Target, a bacterial peroxiredoxin: MVPLMQPHRSIVLHLHGDSFARRYQVASHAITAAASGAEVLVILWFEGLTRWVNGSFDEPVGADDGAVAERLGVLGLPPPSVMLAEARALGARIAACETAVRLAGLDPDELGAEVDERPGLQEILERELRADLVLYV

Starting binder, a 71-residue minibinder: GAEEAMEKFRRRPGPEASLLNHLLIQINYLVRNGGDPEVIRNLIAAAEKIAARASEEVRRDFYEALREILS

Modelled complex:
């Protein structure tokens, strides 16, 4: 018997925290998983969502974040926004919970191309129950 | 060797070069540690898509680094 093709893994990544390091970690997981052939859903909440939509996804918060951002540049590694955009190009989906959009004070009509899906909480739960991995960062 | 080629590469400016650097680090790690060949192949394929839209200089340096990693 020929070895079975491994099924695509399904991964859900939540960005809940607001630091450069957490944005890096979510983006790095997303691009790595997508490039490895996994099905990836990235769900952005609160400040992470706002920063993605308004173009400040790479802004460090505080001195500790600034040091991480500086070291990333020295190492020649891409910033979180570049990695997350490439993960999308490789097939990852960026989602914002419908309620989280409103809680962030964002106009749903102005999300534009930055967000691929706007699921409700029940749909999010179903995606999580079907996923092979769910990470909250 | 691979480390030297990657070191030269990571100094290249631009988003394609930085993305390729990120992927080359992962490919090198897996190759050196006997990683799953299917995962390695997928990472190389993803990197090649990025390289195809990069400058000629970045693409040349990428394939030099990849050749060193795989040799």
């Amino acid at each position: 018997m020929v070895p079975l093709m491994q099924p695509h893994r399904s991964i859900v990544l939540h960005l809940h925290g607001d630091s450069f390091a957490r944005r890096y970690q979510v983006a790095s997981h997303a691009i790595t998983a997508a490039a490895s052939g996994a099905e990836v859903l990235v769900i952005l909440w609160f400040e992470g969502l706002t920063r993605w939509v308004n173009g400040s996804f790479d802004e460090p918060v505080g001195a500790d974040d600034g040091a991480v951002a500086e070291r990333l540049g020295v190492l020649g590694l891409p910033p979180p926004s570049v990695m997350l955009a490439e993960a999308r190009a490789l097939g990852a989906r960026i989602a914002a919970c419908e309620t989280a959009v409103r809680l962030a004070g964002l106009d749903p009509d102005e999300l534009g191309a930055e967000v691929d899906e706007r699921p409700g909480l029940q749909e999010i739960l179903e995606r999580e129950l079907r996923a092979d991995l769910v990470l909250y960062v | 060797g691979a480390e030297e080629a990657m070191e030269k590469f990571r100094r290249r400016p631009g988003p394609e070069a930085s993305l390729l650097n990120h992927l080359l680090i992962q490919i090198n790690y897996l190759v050196r540690n006997g990683g799953d060949p299917e995962v390695i192949r997928n990472l190389i394929a993803a990197a090649e898509k990025i390289a195809a839209r990069a400058s000629e200089e970045v693409r040349r340096d990428f394939y030099e680094a990849l050749r060193e990693i795989l040799s």

The site combines helical target residues, including S28, T32, A35, S36, V82, M83, E86 and L90, with a loop running through G76, L77 and P78. The binder meets it mainly with its second and third helices. All structures and binding effects here are calculated and would have to be checked by experiment. Each variant is compared with the reference, the best design up to that point.

With the swaps H22F and I25Q, predicted affinity rises. In the binder's second helix, H22 hydrogen-bonds to target S28 and rests against L77, P78 and M83. F22 gives up the bond but keeps all these neighbours and adds target I31, so a nonpolar ring plausibly suits this largely hydrophobic pocket. Binder residue 25 only grazes target L77 in either form, and binder L19 loses touch with target M83. The contacts point to F22, though neither swap is tested alone. This variant becomes the reference.

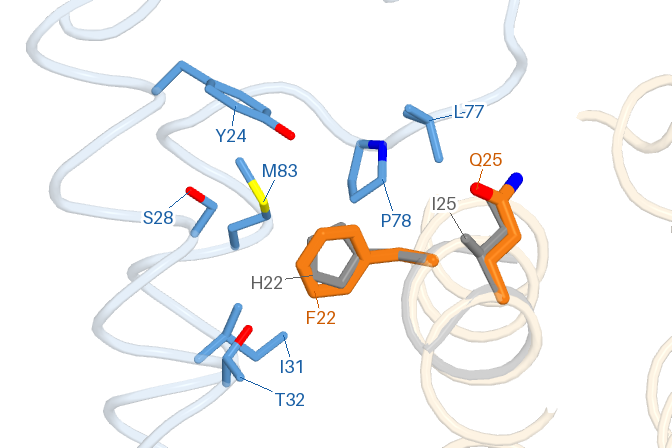
H22F and I25Q near target S28, I31, L77, P78 and M83, with old side chains gray, new ones orange and target residues blue. Throughout, dashed lines are the polar contacts of just the one model drawn; the text counts only contacts that most of the models share.

A46G with I50N gives a much poorer predicted binder, and no reliable complex emerges. In the reference's third helix, A46 lies against target A35 and L90, and I50 against target E86. Glycine removes a methyl group and tends to loosen helices, while asparagine replaces a nonpolar surface with an amide; either could be responsible.

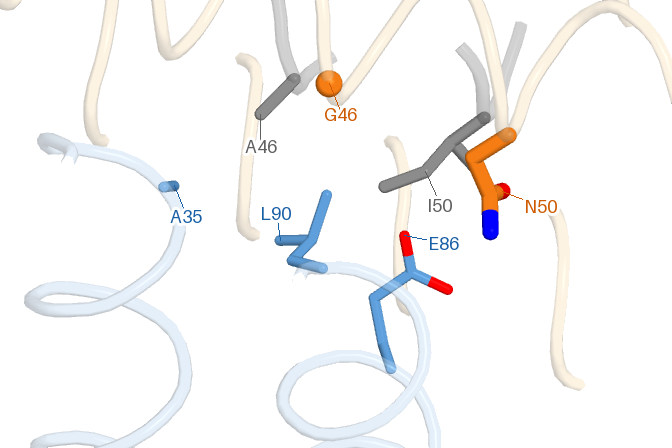
A46G and I50N beside target A35, E86 and L90.

Combining L19F and N42D is expected to hurt badly. Binder L19 normally nestles among target P78, V82 and E86, and binder N42 hydrogen-bonds to the backbone of target S36. The variant cannot be placed with confidence, so the cause is uncertain: the ring may be too bulky, or aspartate may be unable to replace the amide as a hydrogen-bond donor.

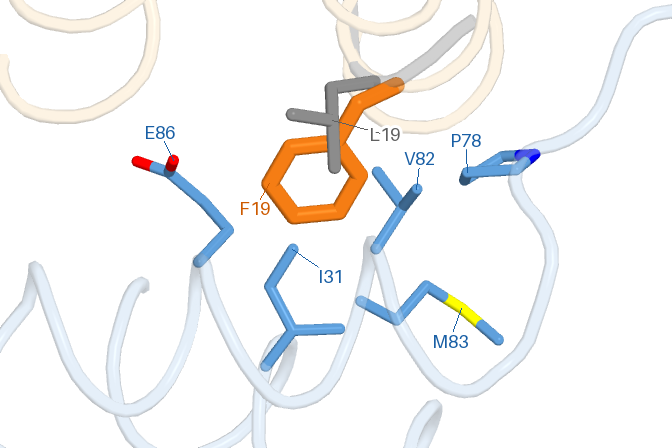
L19F, overlaid on the reference pose, near target P78, V82, M83 and E86.

For L19I plus L43I, predicted affinity falls. I19 keeps leucine's partners, and I43 stays against target A35 while gaining a backbone-to-backbone hydrogen bond with it. Binder P15, however, loses contact with target V82. Branching close to the backbone may shift the helices, but the contacts do not clearly account for the decline.

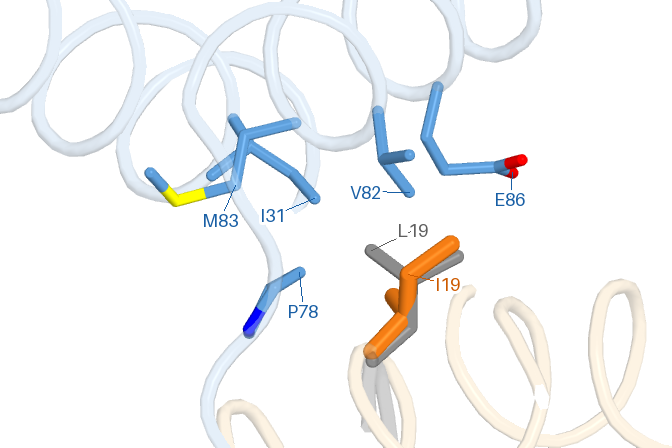
L19I among target P78, V82, M83 and E86.

S18M and N42M leave predicted affinity about the same. Binder S18 touches target L77 and P78, and methionine extends that reach to G76 and P79. M42 forfeits the hydrogen bond to target S36 but lies against S36 and G37. The swaps may offset each other, or both may matter little. The reference is retained.

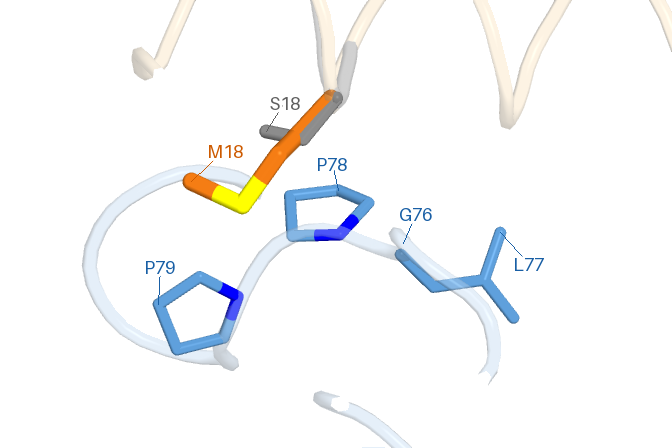
S18M along target G76, L77, P78 and P79.

Q25N with N42R also makes no appreciable predicted difference and is not kept. Binder residue 25 still only skims target L77. Like methionine, R42 trades the hydrogen bond for contact with target S36 and G37, suggesting that this bond is replaceable.

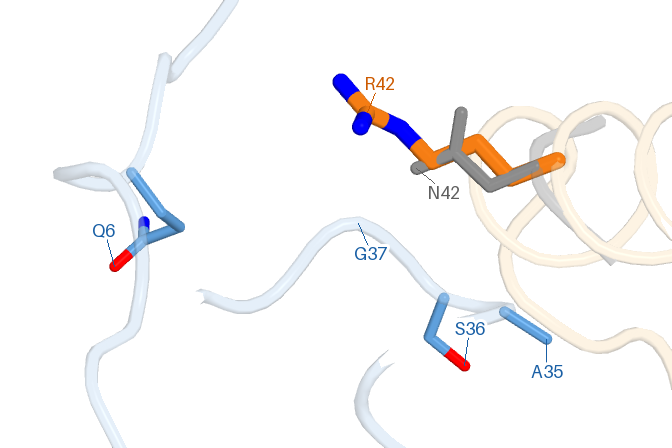
N42R near target Q6, A35, S36 and G37.

The charge reversals R32E and E64R are expected neither to help nor to hurt. These binder positions, in the second and fourth helices, make no persistent contact with the target before or after, which probably explains the indifference. The reference stands.

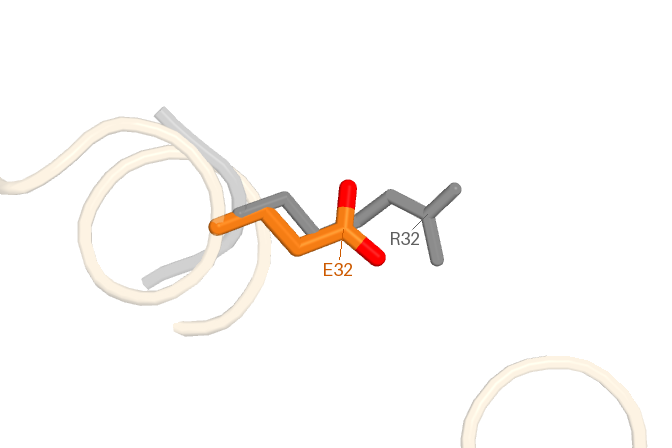
R32E, with no target residue close enough to be drawn.

Predicted affinity falls sharply with L19Y and I50V, and the complex has no dependable pose. Tyrosine puts a large ring where leucine fits against target P78, V82 and E86, while valine shortens the side chain resting on target E86. Both variants with an aromatic residue 19 fare alike, hinting at limited room, although each carries another swap.

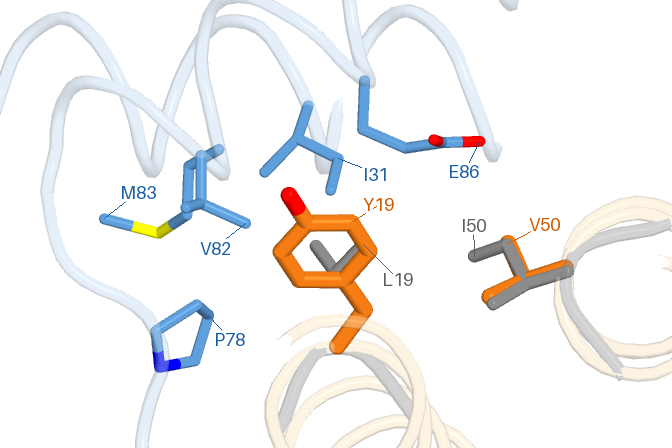
L19Y and I50V, overlaid on the reference pose, near target P78, V82, M83 and E86.

The variant carrying V39Y and A46I is a far poorer predicted binder. Where binder V39 only brushes target S36, tyrosine presses against A35 and S36, and I46 keeps alanine's partners, target A35 and L90. Elsewhere, binder F22 loses contact with target S28, and the hydrogen bonds from binder Q26 to target T32 and binder N42 to target S36 disappear. The added bulk probably wedges the surfaces apart.

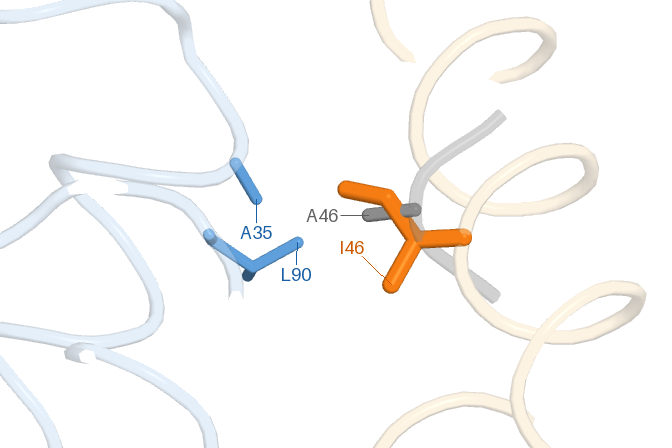
A46I facing target A35 and L90.

F9I together with L43Q yields a better predicted binder. Residue 9, in the binder's first helix, has no lasting target contact in either form. Q43 preserves leucine's contact with target A35, gains a backbone-to-backbone hydrogen bond with it, and hydrogen-bonds to target S36. The backbone bond also appeared with I43, so the bond to S36 is the likelier advantage, though F9I could contribute indirectly. Both swaps enter the reference.

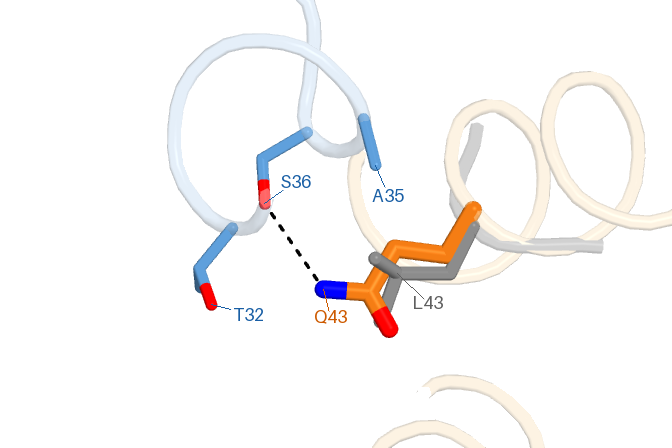
L43Q beside target T32, A35 and S36.

Introducing R10L and L23F is expected to hurt. Binder R10 hydrogen-bonds to the backbone of target V74 and leans on L75, whereas leucine, with no side-chain donor, touches only G76. F23 turns a marginal contact with target A35 into packing against I31 and A35, but binder Q26 no longer packs against target T32. The lost bond, crowding by the ring, or both may outweigh the new contacts.

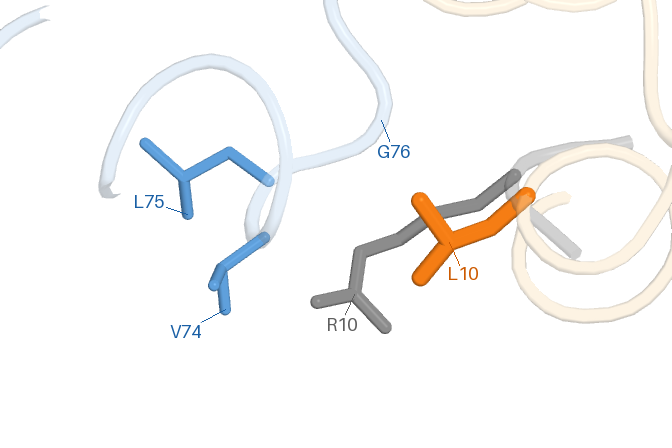
R10L near target V74, L75 and G76.

With L19I and A46L, predicted affinity falls steeply and no credible pose is found. L19I was part of a milder decline earlier, so suspicion rests on leucine crowding the space that binder A46 fills against target A35 and L90. The variants differ at other positions too, which leaves this an inference.

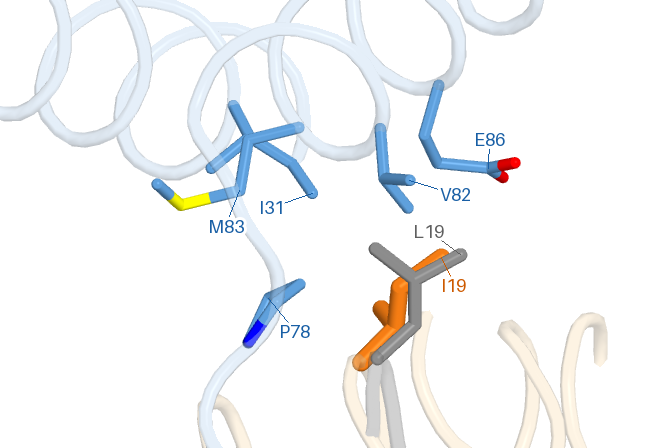
L19I near target I31, P78, V82, M83 and E86.

N21I paired with Q26N makes a poorer predicted binder. Binder N21 hydrogen-bonds to the backbone of target L75 and G76; isoleucine cannot, and merely grazes G76 and L77. The shorter N26 keeps the hydrogen bond to target T32 but no longer packs against it. Leaving the loop backbone without its polar partner is a plausible cost.

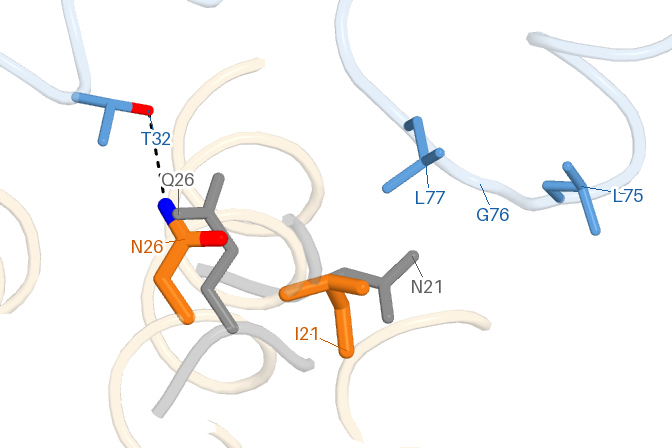
N21I and Q26N near target T32, L75, G76 and L77.

The swaps F22I and Q26Y are expected to hurt greatly, leaving the binding geometry unresolved. Isoleucine may fail to span the pocket that F22 fills between target S28, I31, L77, P78 and M83. Tyrosine may be too large to reproduce glutamine's fit and hydrogen bond at target T32. Their effects cannot be separated.

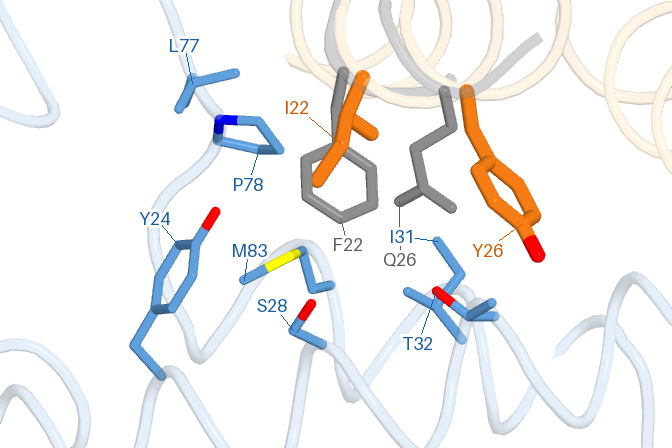
F22I and Q26Y near target S28, I31, T32, L77, P78 and M83.

Predicted affinity falls with L19V and R53K. The smaller V19 keeps target P78 and E86 but no longer reaches V82. K53 maintains arginine's salt bridge to target E86, while binder I50 loses contact with that glutamate. Looser packing in this region is a likely explanation, and either swap could contribute.

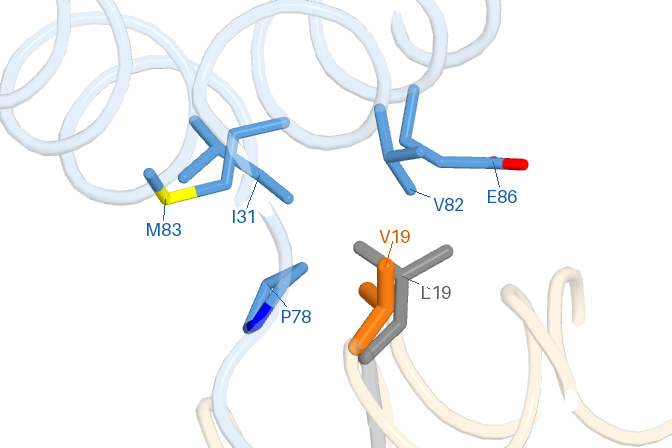
L19V among target P78, V82, M83 and E86.

Q26N with K49R is about as good a predicted binder as the reference, and is not adopted. N26 again holds the hydrogen bond to target T32. Binder K49 scarcely reaches target L90, whereas arginine hydrogen-bonds to the backbone of target A89. Unless that bond masks a loss, Q26N is tolerated, which would implicate N21I in the earlier pairing.

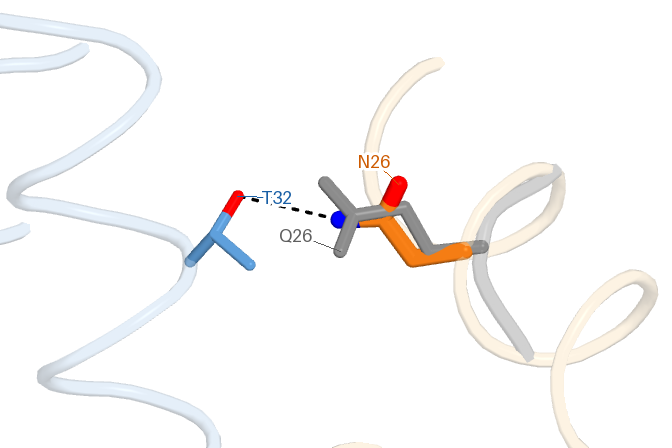
Q26N next to target T32.

The best design overall carries F9I, H22F, I25Q and L43Q. It is a far better predicted binder than the start, with a confidently modelled interface.

Final binder: GAEEAMEKIRRRPGPEASLLNFLLQQINYLVRNGGDPEVIRNQIAAAEKIAARASEEVRRDFYEALREILS

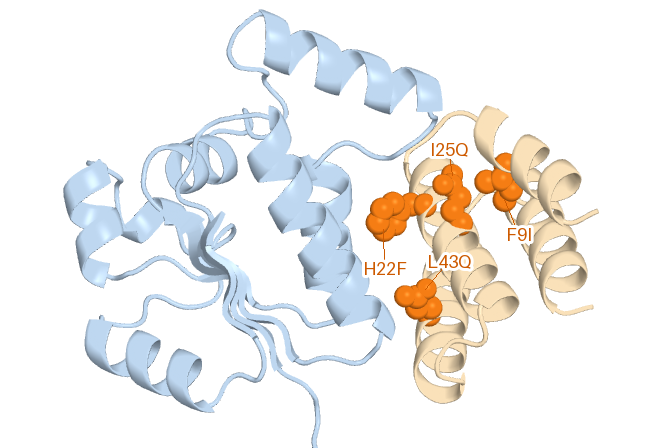
The final complex, with the target pale blue, the binder pale orange and side chains that differ from the start as orange spheres.

The predictions favor a closely fitted nonpolar centre: phenylalanine at binder position 22 against target I31, L77, P78 and M83, leucine at 19 against target P78 and V82, and a small alanine at 46 facing target A35 and L90. Binder I50 and the positively charged R53 complement target E86. Around this centre, they favor hydrogen-bonding side chains: R10 and N21 for the backbone of target V74 to G76, an amide at 26 for target T32, and glutamine at 43 for target S36. Binder positions 18, 25, 32, 49 and 64 appear more permissive, as does 42 for methionine or arginine.

Since the swaps come in pairs, individual preferences remain inferences. The predictions argue against aromatic or beta-branched residues at 19, glycine or added bulk at 46, and nonpolar replacements at 10 and 21. They also discourage large rings at 23, 26 and 39, smaller side chains at 22 and 50, and aspartate at 42.